# Mutating a minibinder against a class IV adenylate cyclase

The target was a class IV adenylate cyclase from Pseudonocardiaceae.

Target sequence: MTHLNVEFKARCSRPGEVVQRLLDLGARSQGVDVQTDVYYRVPEGRLKLRRGTIENNLIHYRRPDDPEPKESHVSLVPVGDGEALGELLDAALERDVVVTKQRHVLWLDNVKFHVDQVSGLGSFLEVEAIDYDGVRGRDALHAQCWEYLDLLGVRAEDLEARSYSDLLRAPARLRAPEDSPRPE

Starting binder: MSKLEEFKKIFKILLKILKSEESKKKLMEKFKEFMEKTGGKPSKDELEEWFREALKEVFEEERKKSQ

Here is the predicted structure of the unmutated complex.
């Protein structure tokens, strides 16, 4: 499935308070997804295989590195056997990084909230306004993101443009590889 | 969703990650040939083996072209 998201990510020093505020606003908790995302080196966009306790998907997406709410073009395929697909992808592609996290998923209508504990990176909030059928339009999605950014008290200095994969790679890129061999 | 339909959706994603239209065309032609050989009804094992061989070949060639 291909759809339009408008989204932002922010560092989150008080994840429990964010979850409680969302619940007070009437959000529905979907639970905690324990995710292992294997990223593969690809020439276009980002490709990851997600093996989670809730979500099991192959995901390709393109998104600008912009800290403010921005559009993301997502192609997502639910995968029945993630282990088998992972073996096939490993045979054809080179692994980039592996991201592990605990993700609390909450919903208000078409807006998906992620309160993440990311191994090696700390706590983050993501907000995704999603247009599954093209009826809402990009302006409405942007307005939703800015409204929640303000409502949740997200400060500009907390906004993070980079993906978790980029954040994890940067330390490894600046020093001798600790988790992967050279030259990549 | 059937295994073939899941595989076709994965295949569409993999086409998006190839750089050149030549590589995309080659992968699509290989898939068409495979579907003809299997009468449009490949087994799971046939799909996985084809996937492994064709993807490895096409991605290896594309990587060499960029060097």
């Amino acid at each position: 499935m291909t759809h339009l998201n408008v989204e932002f990510k922010a560092r989150c020093s008080r994840p429990g308070e964010v979850v409680q505020r969302l619940l007070d606003l009437g959000a529905r908790s979907q639970g905690v997804d324990v995710q292992t995302d294997v990223y593969y080196r690809v020439p276009e966009g980002r490709l990851k295989l997600r093996r989670g306790t809730i979500e099991n998907n192959l995901i390709h997406y393109r998104r600008p590195d912009d800290p403010e709410p921005k559009e993301s073009h997502v192609s997502l395929v639910p995968v029945g056997d993630g282990e088998a697909l992972g073996e096939l992808l490993d045979a054809a592609l080179e692994r980039d990084v592996v991201v592990t996290k605990q993700r609390h998923v909450l919903w208000l209508d078409n807006v998906k909230f992620h309160v993440d504990q990311v191994s090696g990176l700390g706590s983050f909030l993501e907000v995704e306004a999603i247009d599954y059928d093209g009826v809402r339009g990009r302006d409405a999605l942007h307005a939703q993101c800015w409204e929640y950014l303000d409502l949740l008290g997200v400060r500009a200095e907390d906004l993070e443009a980079r993906s978790y994969s980029d954040l994890l790679r940067a330390p490894a890129r600046l020093r001798a590889p600790e988790d992967s061999p050279r030259p990549e | 969703m059937s295994k073939l339909e899941e595989f076709k959706k994965i295949f569409k994603i993999l086409l998006k990650i190839l750089k050149s239209e030549e590589s995309k065309k080659k992968l699509m032609e290989k898939f068409k040939e495979f579907m003809e050989k299997t009468g449009g009804k490949p087994s799971k094992d046939e799909l996985e083996e084809w996937f492994r061989e064709a993807l490895k070949e096409v991605f290896e060639e594309e990587r060499k072209k960029s060097q």

Every structure and every verdict on binding here was computed rather than measured.

## 1. L14Y and L55I

The L14Y/L55I mutant scored far below the starting design. Binder Leu14, in helix 1, had grazed target Leu47 and Leu89, while Leu55, in helix 3, had brushed target Ala92. The mutant could not be placed reliably. A bulky tyrosine or a differently branched isoleucine may have upset the packing, but their effects were not separated.

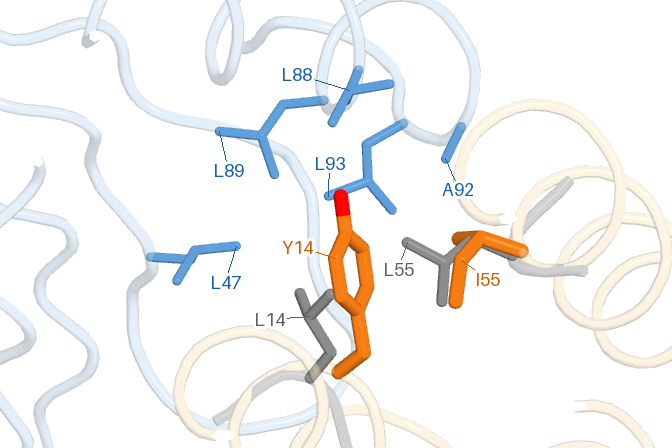
L14Y and L55I near target Leu47, Leu89 and Ala92, with old side chains gray, new ones orange and target residues blue. Here and below, any dashes link polar atoms that lie close in one sampled model; the description keeps to bonds found in a majority of the models.

## 2. E48F

E48F was predicted to be tolerated, with no real gain. Binder Glu48, in helix 3, lay against target Leu88, and phenylalanine reached Ala84 as well. Helix 1 gained some contacts and lost another. The extra nonpolar surface apparently bought little, and the starting sequence remained the working design.

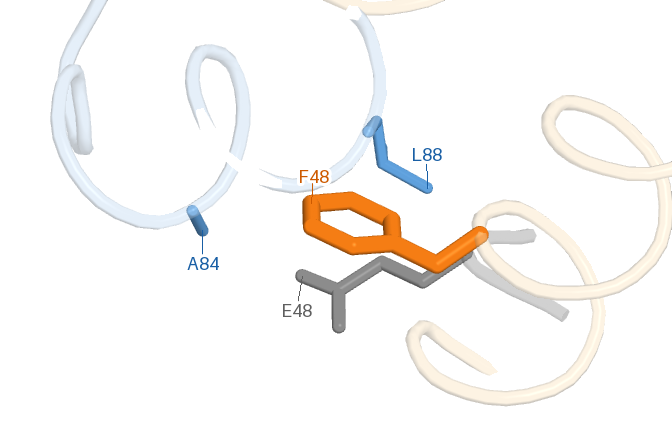
E48F beside target Ala84 and Leu88.

## 3. I10E and F51Y

Together, I10E and F51Y were predicted to be severely damaging. Binder Ile10, in helix 1, had rested against target Leu58 and Leu85, and Phe51, in helix 3, had skimmed target Leu88. No dependable binding mode emerged. Burying a charge between leucines is a plausible cause, though the tyrosine may have contributed.

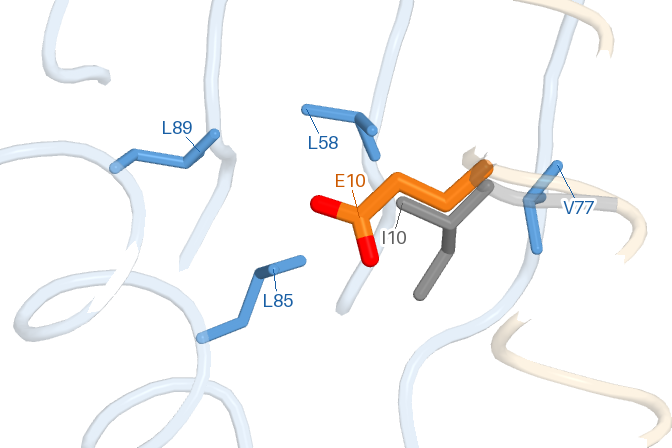
I10E laid onto the earlier design's pose, near target Leu58, Val77, Leu85 and Leu89.

## 4. F7I

The F7I mutant was expected to be a much weaker binder. Neither side chain at this helix 1 position kept contact with the target, and binder Ile17 even gained a backbone hydrogen bond to target Glu44. The contacts do not explain the loss; perhaps Phe7 supported the binder's own fold.

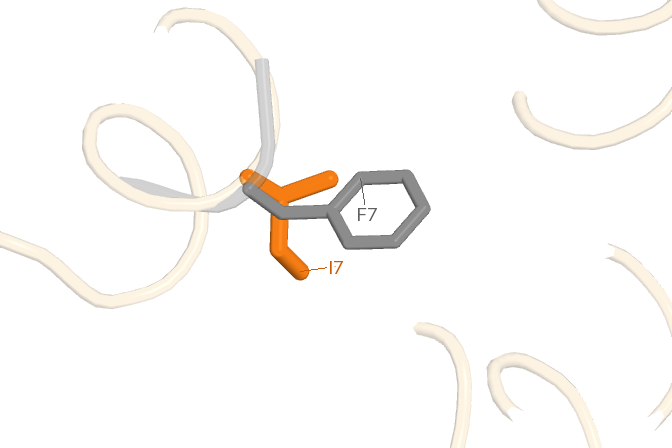
F7I, with no target residue close enough to draw.

## 5. K16M

K16M scored below the working design. Binder Lys16, in helix 1, had hydrogen-bonded to target Ser75, whereas methionine leaned on target His60. Methionine's side chain cannot donate a hydrogen bond, and the nonpolar contact seems to have been a poor exchange for a polar one.

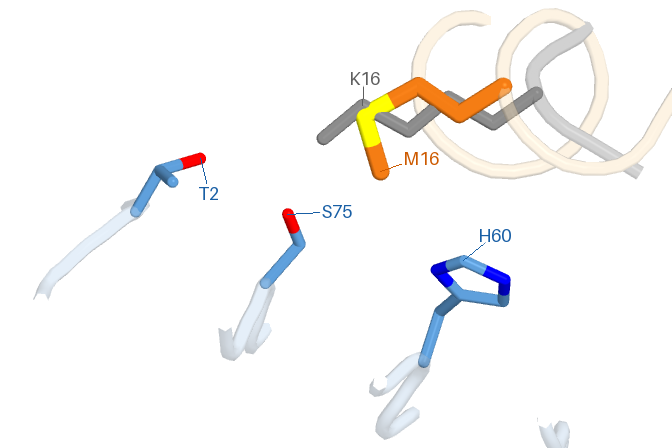
K16M near target Thr2, His60 and Ser75.

## 6. F51E

With F51E, the design was predicted to bind far worse. Binder Phe51 had made only light contact with target Leu88, yet the glutamate mutant had no trustworthy placement. The site probably needs a nonpolar side chain, since removing a carboxylate from water is costly.

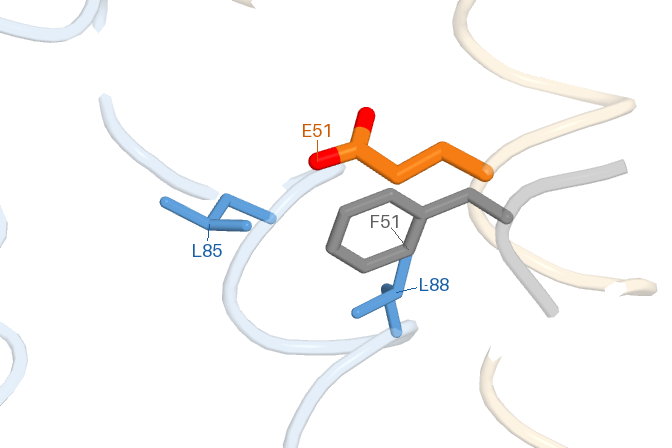
F51E beside target Leu85 and Leu88.

## 7. K9V

K9V was far inferior by the score. Binder Lys9, in helix 1, had lain against target Val77, and with valine the complex became uncertain. Valine lacks lysine's reach and is less comfortable in a helix, either of which could have mattered.

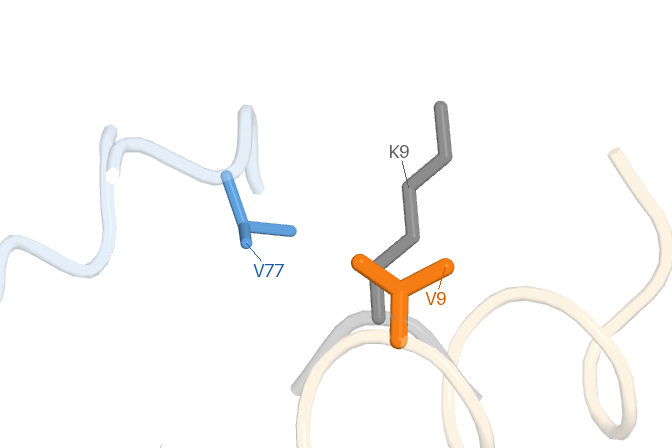
K9V next to target Val77.

## 8. I17N and R52F

Combining I17N with R52F was predicted to be very damaging. Binder Ile17, at the end of helix 1, had contacted target Val42 and His60, while Arg52, in helix 3, had met target Leu88. The mutant's position on the target was unresolved. Polar asparagine may have suited Val42 poorly, but neither mutation was tested alone.

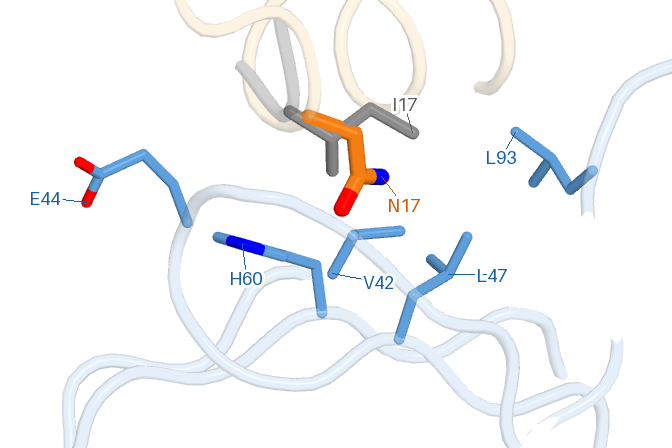
I17N laid onto the earlier design's pose, near target Val42, Glu44, Leu47 and His60.

## 9. I10V and I13E

The I10V/I13E mutant was expected to be a weaker binder. Binder Val10 still reached target Leu58 and Leu85. One helical turn along, Ile13 had spanned target Leu58, His60, Ser75 and Val77, but glutamate kept only Val77. Binder Lys16 also lost its hydrogen bond to target Ser75, though Lys56 picked up target Ala92. The pattern suggests that charge fitted badly at position 13, without clearing I10V.

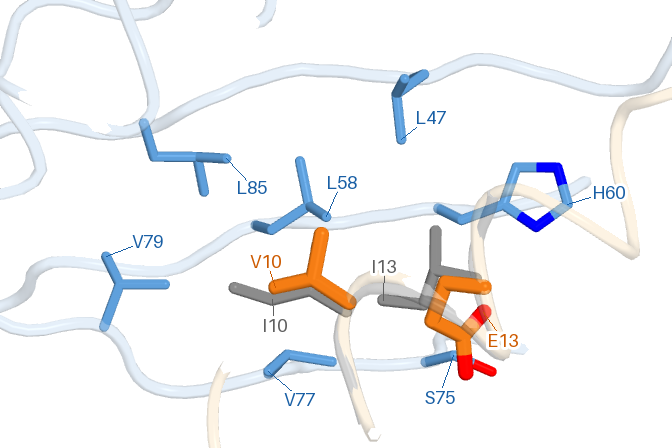
I13E and I10V facing target Leu58, His60, Ser75, Val77 and Leu85.

## 10. F51I

F51I was predicted to be advantageous, and this mutant became the working design. Where phenylalanine had only skimmed target Leu88, isoleucine settled against it. Elsewhere, binder Met1 reached target Pro78, and target Glu44 gained both a contact with binder Lys19 and a backbone-to-backbone hydrogen bond with binder Ile17. A smaller side chain that stayed hydrophobic, unlike the earlier glutamate, may have let the binder seat more closely.

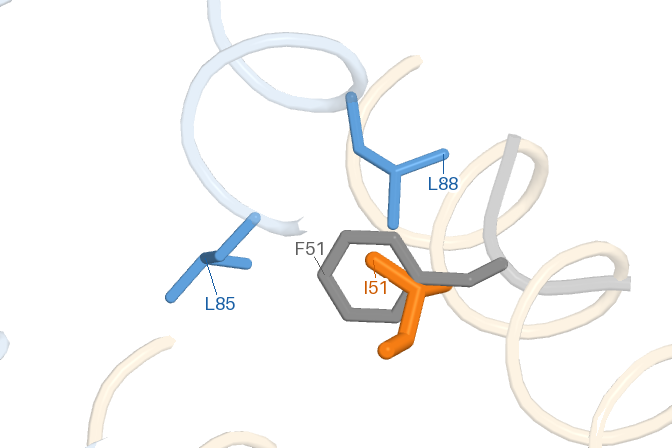
F51I beside target Leu85 and Leu88.

## 11. R52K and F59L

Adding R52K and F59L gave a mutant that scored above the working design, and both mutations were carried forward. Binder Arg52 had by now only a glancing contact with target Leu88; lysine lay against target Ala91 instead. Further along helix 3, Phe59 had covered target Leu93 and Glu94, whereas leucine met target Pro43.

Helix 1 contacts changed too. Binder Ile13 gained target Leu76, and Met1 left target Pro78. Binder Lys16 traded hydrogen bonds to target Thr2 and Ser75 for packing and a backbone hydrogen bond with His60. The smaller side chains may have allowed a better overall fit, but neither can take the credit alone.

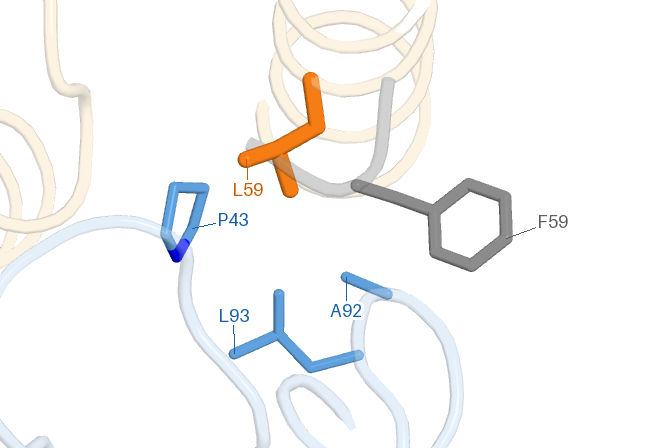
F59L near target Pro43, Ala92 and Leu93, with the old binder laid onto the new pose.

## 12. K44R and L59V

The K44R/L59V mutant was predicted to bind worse. Binder Lys44, in helix 3, had brushed target Asp81 and Ala84, and arginine found no lasting partner. Binder Val59 kept target Pro43 and added Leu93, while binder Lys19 and Leu55 also gained contacts. Those gains leave the decline unexplained, although valine's low helix propensity could have played a part.

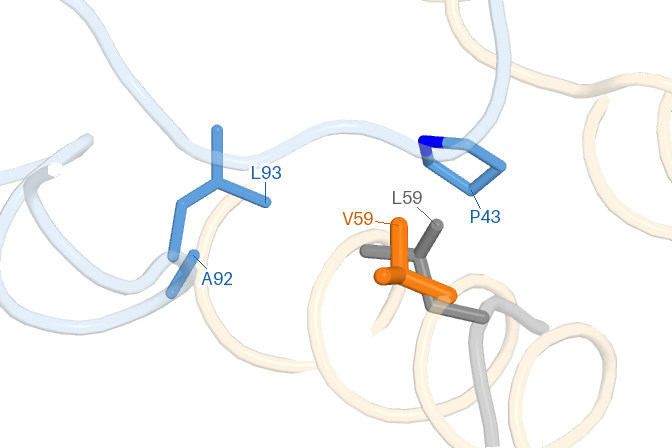
L59V near target Pro43, Ala92 and Leu93.

## 13. E6K and I17T

E6K with I17T was inferior by the score. Binder Glu6, in helix 1, had hydrogen-bonded to the backbone of target Gly80, and lysine made no stable contact. Binder Thr17 preserved isoleucine's contacts with target Val42 and Leu47, along with the backbone bond to Glu44. The lost Gly80 bond, the greater polarity at position 17, or both could have been responsible.

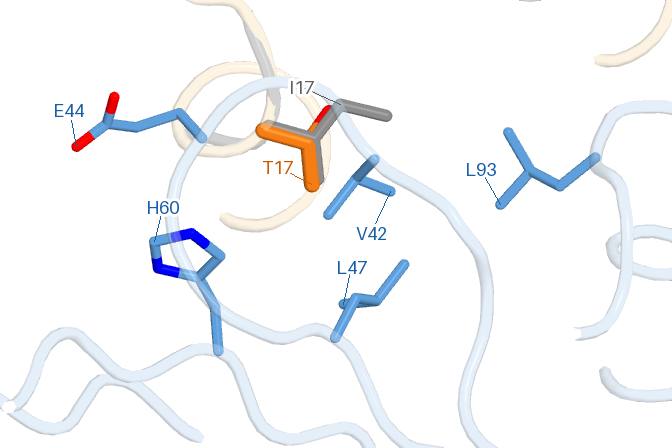
I17T among target Val42, Glu44, Leu47, His60 and Leu93.

## 14. E6Y and I10M

The E6Y/I10M mutant scored about level with the working design and was not kept. Binder Tyr6 gave up the hydrogen bond to target Gly80 and leaned on Val77, while Met10 met target Leu85 as isoleucine had. The Gly80 bond thus appeared dispensable in this pairing, perhaps because new packing compensated.

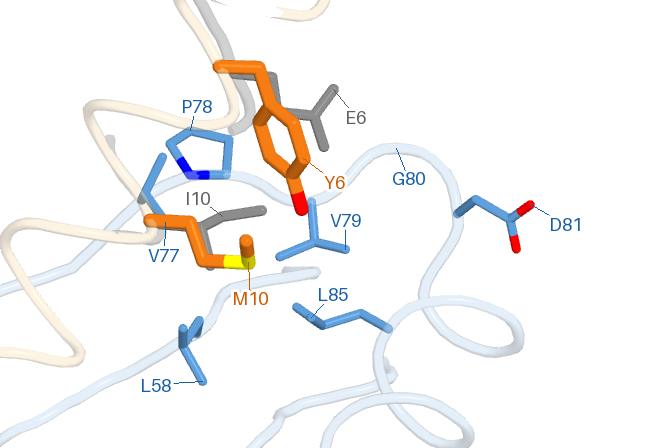
E6Y and I10M near target Leu58, Val77, Gly80 and Leu85.

## 15. K64R

K64R was predicted to make little difference, and the working design stayed as it was. Neither residue at this position, late in helix 3, engaged the target consistently. Swapping one positive side chain for another there presumably changed little.

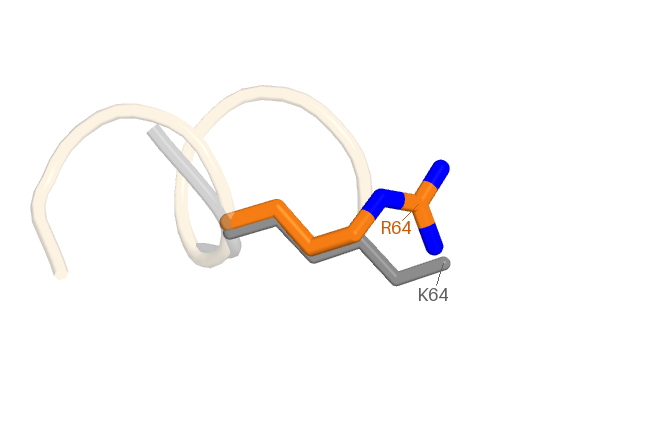
K64R, with no target residue near enough to show.

## 16. L18R

The L18R mutant was expected to be a far weaker binder. Both leucine and arginine, in the loop after helix 1, merely grazed target Glu44, but other contacts shifted. Binder Ile13 lost target Leu76, and Ile51 lost target Leu88. Binder Lys16 switched its hydrogen bonding from target His60 back to Ser75, while binder Ile13 and Ile17 regained His60. Leu18 may have helped hold the binder in a shape that a charged replacement disturbed.

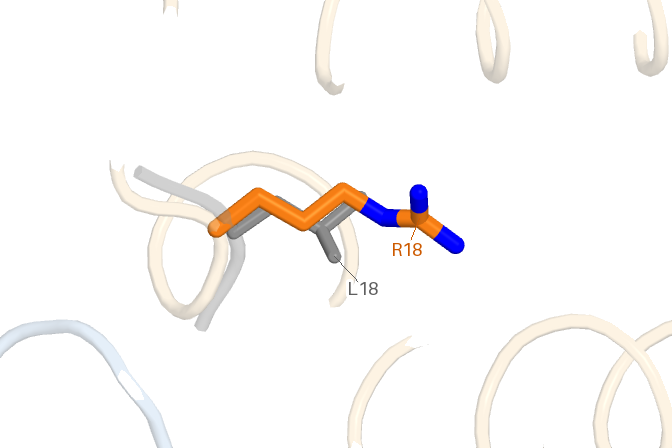
L18R, with no target residue close enough to draw.

## 17. I17A

I17A scored below the working design. Binder Ala17 retained target Val42 and the backbone bond to Glu44, but no longer reached Leu47. New contacts from binder Leu55 to target Leu93 and from binder Glu62 to target Pro43 did not make up the difference. Hydrophobic bulk at position 17 therefore seemed to matter.

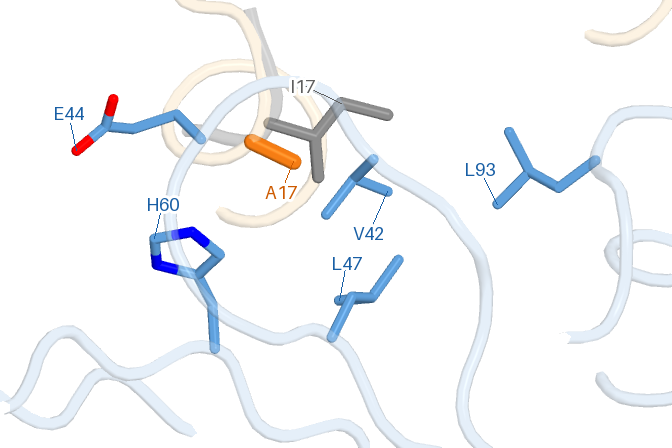
I17A among target Val42, Glu44, Leu47, His60 and Leu93.

## 18. K16E and K56R

K16E and K56R together were predicted to be tolerated, scoring about the same, and were not adopted. Binder Glu16 kept lysine's packing and backbone hydrogen bond with target His60, lost Ser75, and added a backbone hydrogen bond and a salt bridge to target Arg62. In helix 3, Lys56 had rested on target Ala92, whereas arginine hydrogen-bonded to the backbone of target Ala91. Gains and losses may have cancelled, and exposed salt bridges are often worth little.

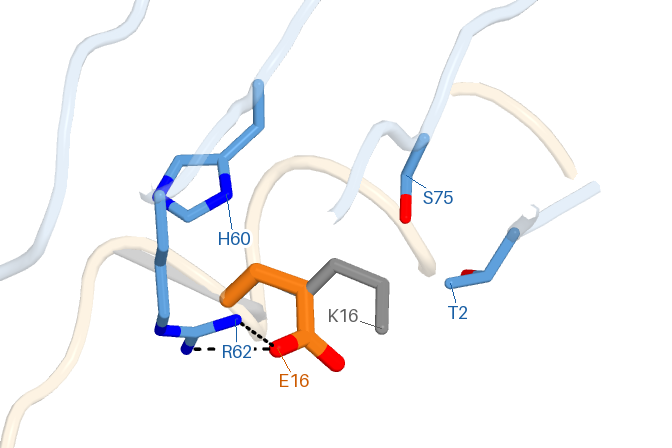
K16E near target Thr2, His60, Arg62 and Ser75.

## What the predictions favor

The best design was mutant 11, carrying F51I, R52K and F59L. It scored far above the start, and its interface was modelled with confidence.

Final binder: MSKLEEFKKIFKILLKILKSEESKKKLMEKFKEFMEKTGGKPSKDELEEWIKEALKEVLEEERKKSQ

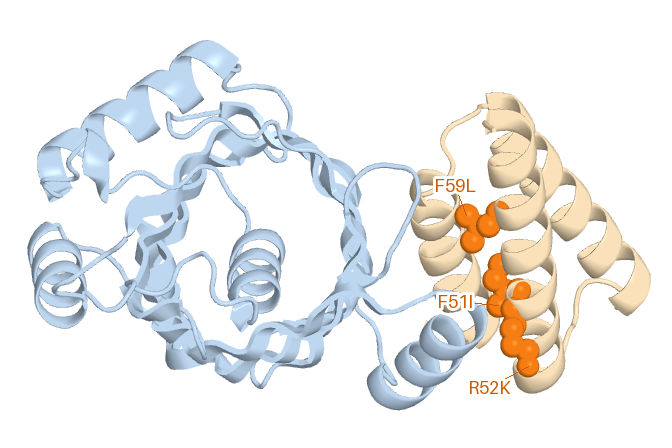
The final complex, with the target pale blue, the binder pale orange and the side chains changed by F51I, R52K and F59L as orange spheres.

The predictions favor a mostly hydrophobic face built from two helices. On helix 1, binder Ile10 met target Leu85, Ile13 covered target Leu58 and the Ser75 to Val77 strand, and Ile17 reached target Val42 and Leu47. These positions appear to need sizeable nonpolar side chains. Beside them, the predictions favor a long side chain at position 9, against target Val77, and a polar one at position 16, near target His60. Glu6 bonded to target Gly80, though tyrosine was tolerated there alongside I10M.

On helix 3, they favor a compact hydrophobic residue at position 51, against target Leu88, together with the binder pair Lys52 and Leu59 facing target Ala91 and Pro43.

They argue against glutamate at position 51 and alanine at 17 and, less certainly because those mutations came in pairs, against charge at 10 or 13 and polar residues at 17. Binder Phe7 and Leu18 also look best left alone: they made little or no contact with the target, yet the one replacement tried at each was predicted to be severely damaging.